User: The target is a CGCGG family rSAM-modified RiPP protein from Bacillaceae, and the binder is an 89-residue minibinder.

Target sequence: MKQDQSWSASLEHGEYAHDQALVIQHSIEAVDETATGTYVNLVTPNEFGNPEEYLTEVLIEKFGSSINVQYKDECGCGGHVLRVYK

Starting binder: SYRRLARELIRIIENTPLIEDRDVFERWLNSIENKLEEIRAARQTIAVYSKVEHVKGMIKKLKEAGLPKSLEKARSIFLNNANDLLAIQ

A model of the two together, with the target as the first chain:
Amino acid sequence: MKQDQSWSASLEHGEYAHDQALVIQHSIEAVDETATGTYVNLVTPNEFGNPEEYLTEVLIEKFGSSINVQYKDECGCGGHVLRVYK
Amino acid sequence: SYRRLARELIRIIENTPLIEDRDVFERWLNSIENKLEEIRAARQTIAVYSKVEHVKGMIKKLKEAGLPKSLEKARSIFLNNANDLLAIQ
Repeated sequence: MKQDQSWSASLEHGEYAHDQALVIQHSIEAVDETATGTYVNLVTPNEFGNPEEYLTEVLIEKFGSSINVQYKDECGCGGHVLRVYK
Repeated sequence: SYRRLARELIRIIENTPLIEDRDVFERWLNSIENKLEEIRAARQTIAVYSKVEHVKGMIKKLKEAGLPKSLEKARSIFLNNANDLLAIQ
């Protein structure tokens, strides 16, 4: 089932803060759930630092040129925001 | 149905108890958590899973912090997240 509007995946707290592999896995699934012509904000844990260092290359390898990945900011929400346009 | 469950969650949150009894407060939190699990079972996507886990984390913190002076902040946060769940496709 796909999200027909742009949305945010909350991956920054709880079990995610202690499991980078889970963040990667659920980021891939979140992008898969994102409709063409929309985007998802992957909100990732502060504990792992800048998601461009561990997540961007995995997403590009999985989805290829069908996505555009843009680091947006550290946010006051306790995480980093990596936006994936589909 | 998913949307009916999300509206029921909103109703549970809106029935915020008076904070004079820890047992009443914890029953309210448990009702919210139980409804969240029904919502997760009704729609198994990452959008729903991650939001449910986020709210359950807040419930856990509230249970650990003890009886608060006011439920106003918790009610507002729970309502925002419940409306987000209602809006999920």

Where do they meet?

Advisor: The site spans the target's N-terminal loop (M1 to D4), strand residues W7 and S10, and helical residues including E15, H26, E29 and E33. The binder faces it with helix 3, the preceding loop and its C-terminus. All the structures and effects described here are computed predictions, assessed at the interface rather than measured.

User: What does S50E/E53T do?

Advisor: In the binder's helix 3, S50 touches target S10, and E53 sits near the like charge of target E15. The variant is predicted to bind more weakly than the start and has no reliable placement. Glutamate may be too large or too negative for position 50, but the two mutations cannot be separated.

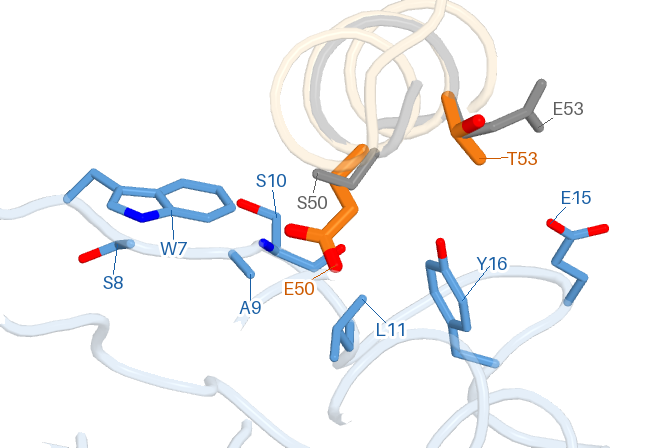
S50E/E53T laid onto the earlier pose near target S10 and E15, with old side chains gray, new ones orange and target residues blue. The close-ups each come from a single predicted structure, whose polar contacts are dashed; only those that persist from model to model count as bonds in the text.

User: And A47V?

Advisor: Binder A47, also in helix 3, nestles against target Q3 and W7, and its backbone hydrogen-bonds to target E33. Valine is expected to give a weaker binder, so the start remains the current lead. No dependable complex emerges, perhaps because a branched side chain crowds this close approach.

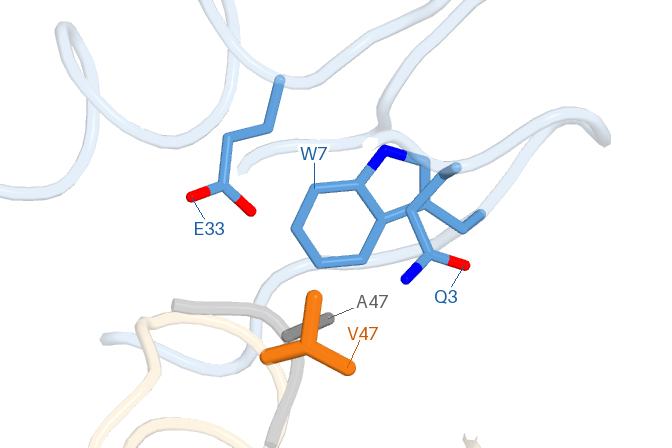
A47V beside target Q3, W7 and E33.

User: What about Q89N?

Advisor: Q89, the binder's last residue, rests against target D4. This variant is predicted to bind more tightly and becomes the current lead. N89 hydrogen-bonds to target D4 and the backbone of target K2, while binder Y49 and E53 gain packing against target E15. The shorter side chain probably positions its amide better along the target's loop.

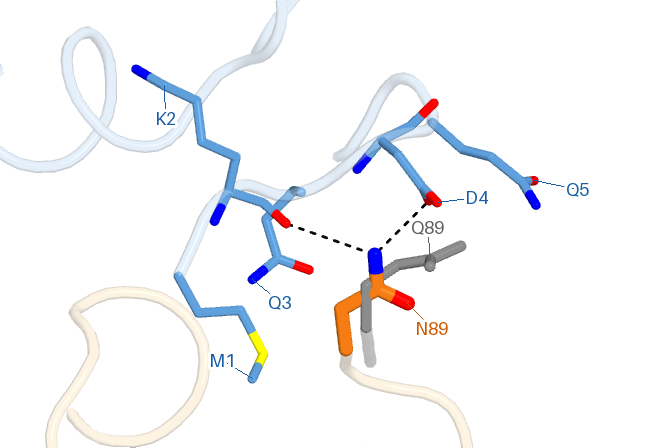
Q89N beside target K2 and D4.

User: How does Y49R/N89R fare?

Advisor: Binder Y49, in helix 3, hydrogen-bonds to target E15 and lies against E15, Y16 and H26, while N89 holds target K2 and D4. The pair is predicted to bind far more weakly than the current lead. Its placement is uncertain, plausibly because two separate attachment points are disturbed at once.

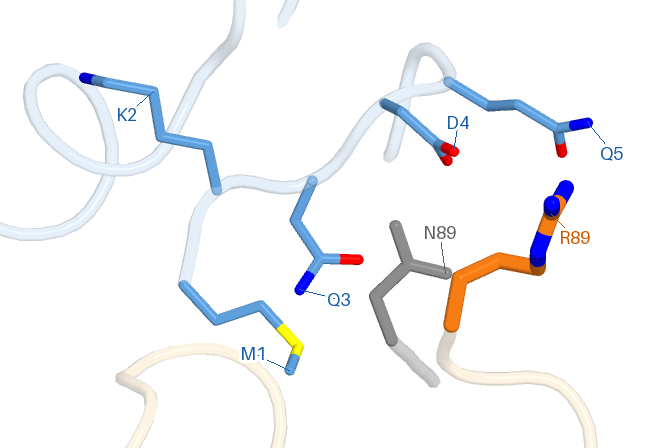
The N89R mutation near target M1 through Q5.

User: And A47K/N89R?

Advisor: This replaces the alanine against target Q3 and W7, along with the asparagine bonded to target K2 and D4. A much weaker binder is expected, and no convincing arrangement is found. Lysine may, like valine, be too big for position 47, although N89R could share the blame.

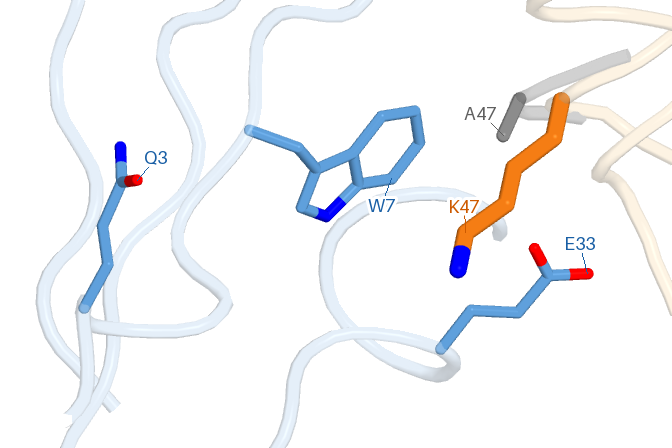
A47K near target Q3, W7 and E33.

User: What happens with N81H/N89Q?

Advisor: Binder N81, in helix 4, makes no consistent target contact, and N89, bonded to target K2 and D4, reverts to glutamine. The variant is predicted to bind more weakly. H81 also stays unengaged, while Q89 touches and hydrogen-bonds to D4 but lacks the bond to K2. That loss is the likelier cause, given the result for Q89N.

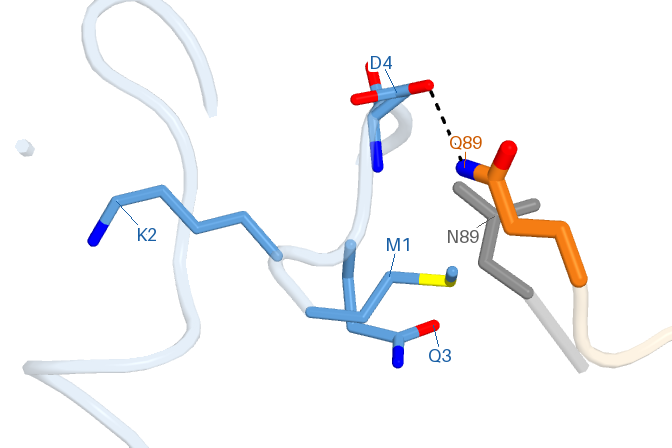
N89Q beside target K2 and D4.

User: What does N89R do alone?

Advisor: Only the amide linking the binder's end to target K2 and D4 is replaced. The result is expected to be a weaker binder, with no trustworthy placement. Arginine might seem a natural partner for acidic D4, but hydrogen-bond geometry appears to matter more here than opposite charge.

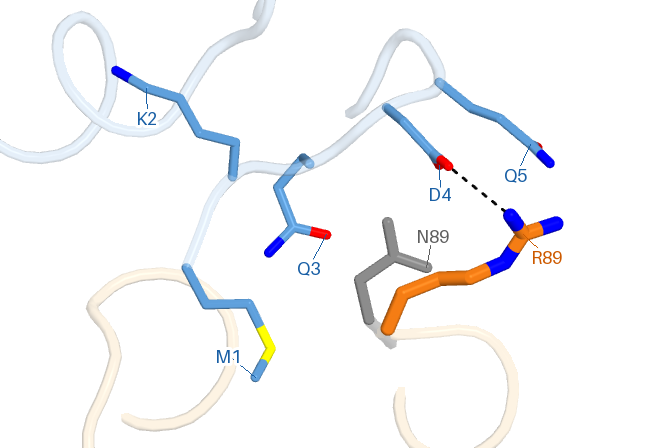
N89R with target K2, Q3 and D4.

User: And Y49R alone?

Advisor: This removes the tyrosine contacting target E15, Y16 and H26, and the variant is predicted to bind more weakly. R49 forms a salt bridge with target E29 instead, and binder S50 gains a hydrogen bond to the target S10 backbone. However, binder T45 leaves target E33, and N89 loses its bond to target K2. The gains apparently cannot replace a ring that supplies both packing and a hydrogen-bonding hydroxyl.

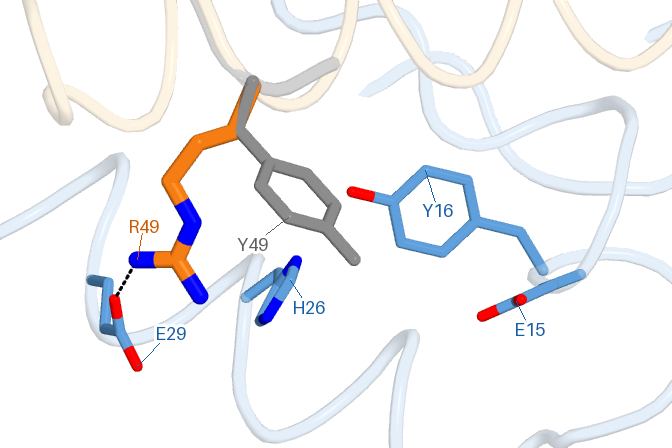
Y49R among target E15, Y16, H26 and E29.

User: What about R43M?

Advisor: Binder R43, in the loop before helix 3, leans on target M1. Methionine is expected to make a weaker binder. It still touches M1, but binder T45, A47 and E53 lose their packing against target E33, Q3 and E15, respectively. The mutation may shift how the whole segment sits.

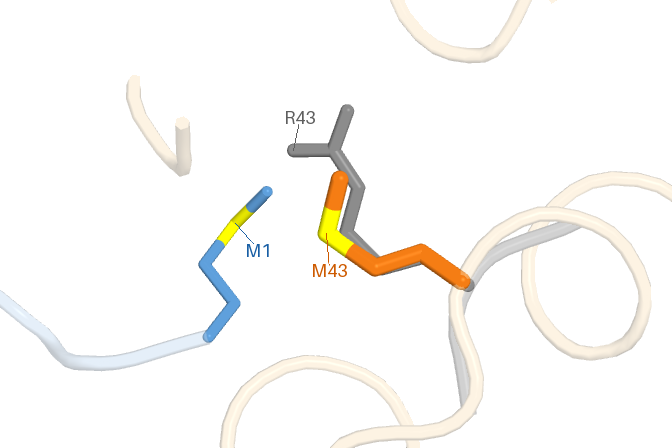
R43M next to target M1.

User: How does E53Y/N89Y compare?

Advisor: Binder E53 lies against the similarly charged target E15, and N89 bonds to target K2 and D4. With tyrosine at both, the design is predicted to bind far more weakly. It cannot be placed reliably, so contacts offer no explanation, though the rings may be too bulky at either position.

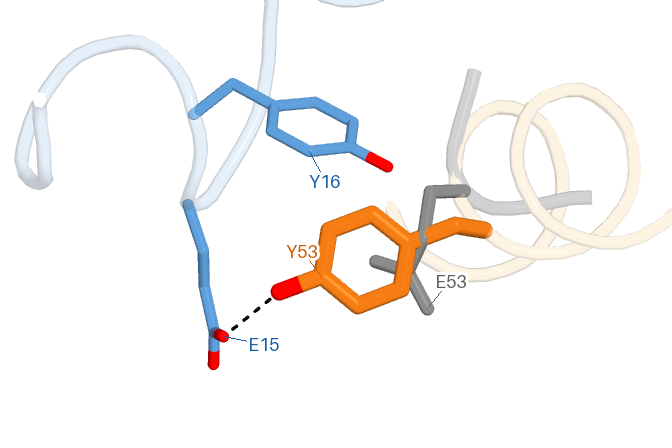
E53Y near target E15 and Y16.

User: And E53D/N89D?

Advisor: The same binder residues, one beside target E15 and the other bonded to target K2 and D4, become aspartates. This is expected to be a far weaker binder, and its position is unresolved. D53 keeps the negative charge, while D89 gives up the amide's hydrogen-bond donor and may repel D4. Either could contribute.

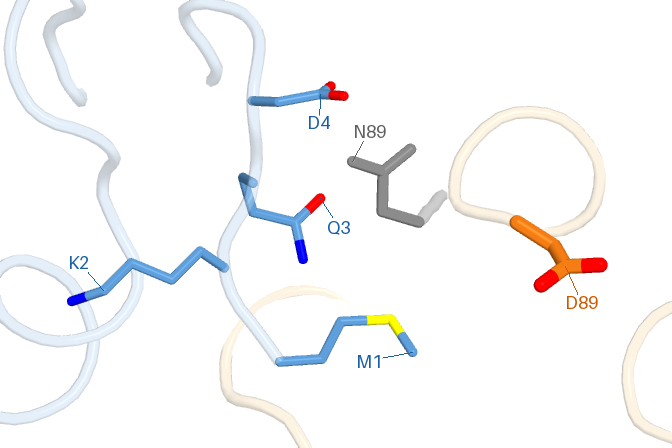
N89D laid onto the earlier pose beside target K2 and D4.

User: What does R43F/S50T do?

Advisor: In the current lead, R43 touches target M1, and S50 touches target S10 and Y16. The variant is predicted to bind more weakly. F43 finds no lasting contact, and T50 only grazes target W7, A9, S10, L11 and Y16. Binder Y49 also loses packing against target E15 and Y16. Threonine's extra methyl may unseat the helix, but losing M1 could matter too.

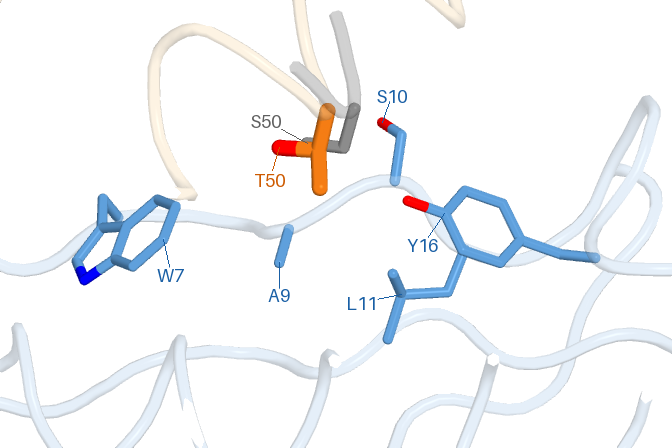
S50T among target W7, A9, S10, L11 and Y16.

User: And T45R?

Advisor: Binder T45 sits in the loop just before helix 3, against target E33. Arginine here is expected to give a much weaker binder, and no credible complex is found. Despite the acid nearby, a long side chain may disrupt the approach of the helix backbone to E33.

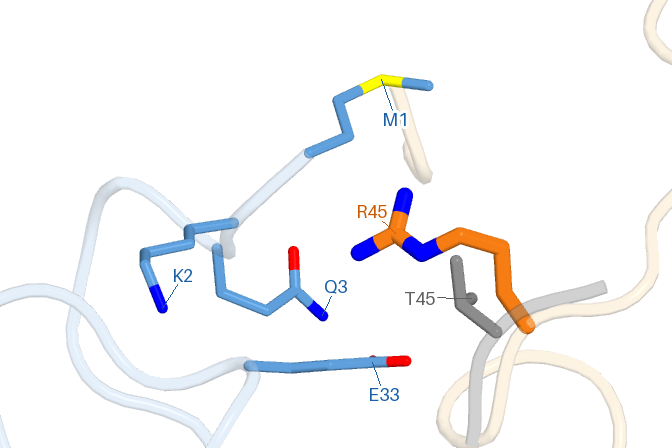
T45R near target M1, K2, Q3 and E33.

User: What about I46V/E53N?

Advisor: Binder I46, at the start of helix 3, contacts target H26, E29 and E33, with a backbone hydrogen bond to E33. Binder E53 still faces target E15. The variant is predicted to bind far more tightly and becomes the current lead, carrying Q89N forward.

V46 keeps the H26 and E29 contacts and the backbone bond, without packing against E33. N53 hydrogen-bonds to the backbone of target H13 and rests on target Y16. Trading repulsion for a hydrogen bond is a plausible benefit, and valine may fit more easily, but neither mutation is isolated.

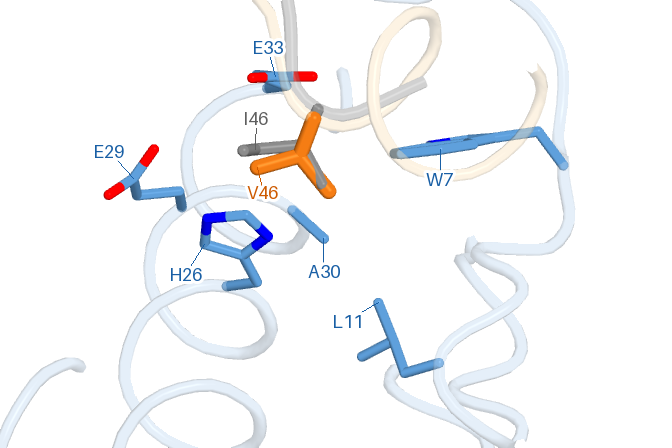
I46V near target H26, E29 and E33.

User: How does I19E fare?

Advisor: I19 lies in a binder loop with no persistent target contact. The variant is predicted to bind much more weakly than the current lead. E19 makes no steady contact either. Binder V46 gains target A30, while N89 loses its contact with target M1 and its bond to target K2. An indirect effect on the fold or overall charge is possible, but the contacts do not explain so large a drop.

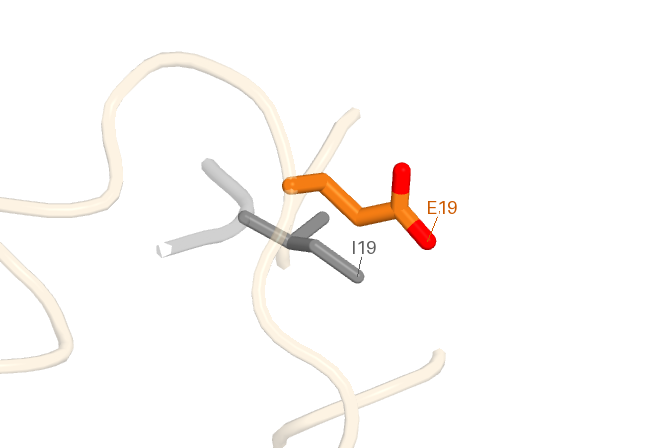
I19E, with no target residue close enough to draw.

User: And V46A?

Advisor: Binder V46 sits against target H26 and E29, its backbone bonded to target E33. A far weaker binder is expected with alanine, which yields no reliable placement. Since isoleucine and valine both support an interface, a lone methyl probably fills too little of this space.

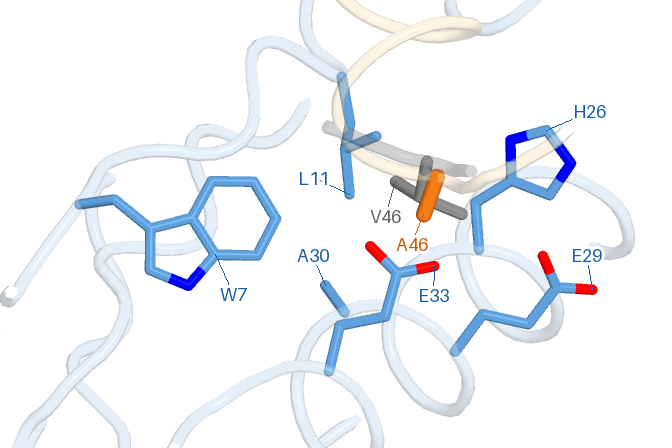
V46A near target H26, E29 and E33.

User: What happens with G57T?

Advisor: Binder G57, farther along helix 3, has no regular contact with the target. With threonine, the design is predicted to bind more tightly, and the mutation joins the current lead. T57 reaches target H13, whose backbone binder N53 already holds, so it likely extends the interface where glycine had no side chain to offer.

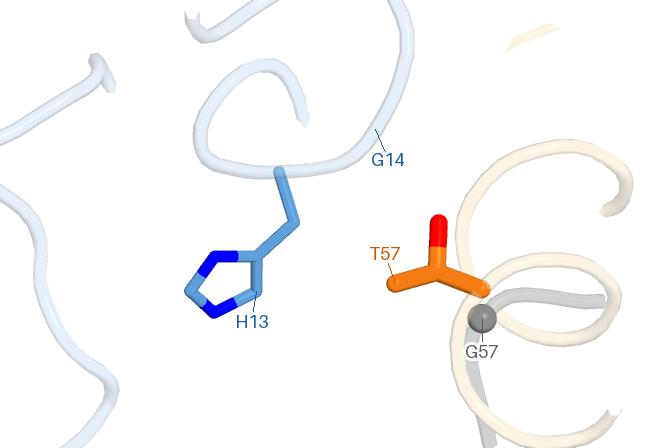
G57T beside target H13 and G14.

User: And S31A?

Advisor: Binder S31, in helix 2, makes no sustained target contact. The variant is predicted to bind about as tightly as the current lead, so the mutation is not kept. A31 likewise stays out of the interface, which fits the lack of change.

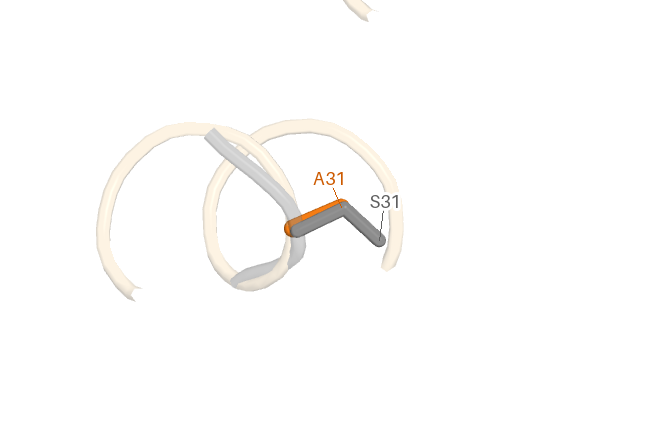
S31A, with no target residue near enough to show.

User: Which design is best overall?

Advisor: The one carrying I46V/E53N/G57T/Q89N, which is expected to be a far stronger binder than the start and has a confidently predicted interface.

Final binder: SYRRLARELIRIIENTPLIEDRDVFERWLNSIENKLEEIRAARQTVAVYSKVNHVKTMIKKLKEAGLPKSLEKARSIFLNNANDLLAIN

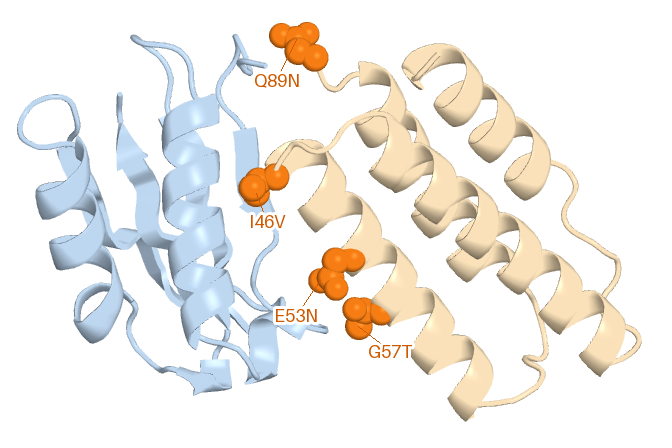
The whole final complex, with the target pale blue, the binder pale orange and side chains that differ from the start as orange spheres.

User: What does this target want from a binder?

Advisor: The predictions favor a closely seated helix 3. At its start, binder T45 touches target E33, and the backbones of V46 and A47 hydrogen-bond to it. Position 46 appears to need a branched hydrophobic side chain against target H26 and E29, and position 47 a small one against target Q3 and W7. Tyrosine suits position 49, bonding to target E15 while contacting Y16 and H26, and the small S50 fits against target S10 and Y16.

Farther along, binder H54 touches target S10, while neutral N53 and compact T57 engage target H13. At position 89, the favored side chain is asparagine's short amide, hydrogen-bonded to the target's N-terminal loop.

The predictions argue against enlarging A47, shrinking V46, replacing R43 with methionine or putting glutamate at position 19, even though it lies outside the interface. Arginine at 45, 49 or 89 is also disfavored despite the nearby acids, which suggests that this site rewards close fit and well-placed neutral hydrogen-bonding groups over added positive charge.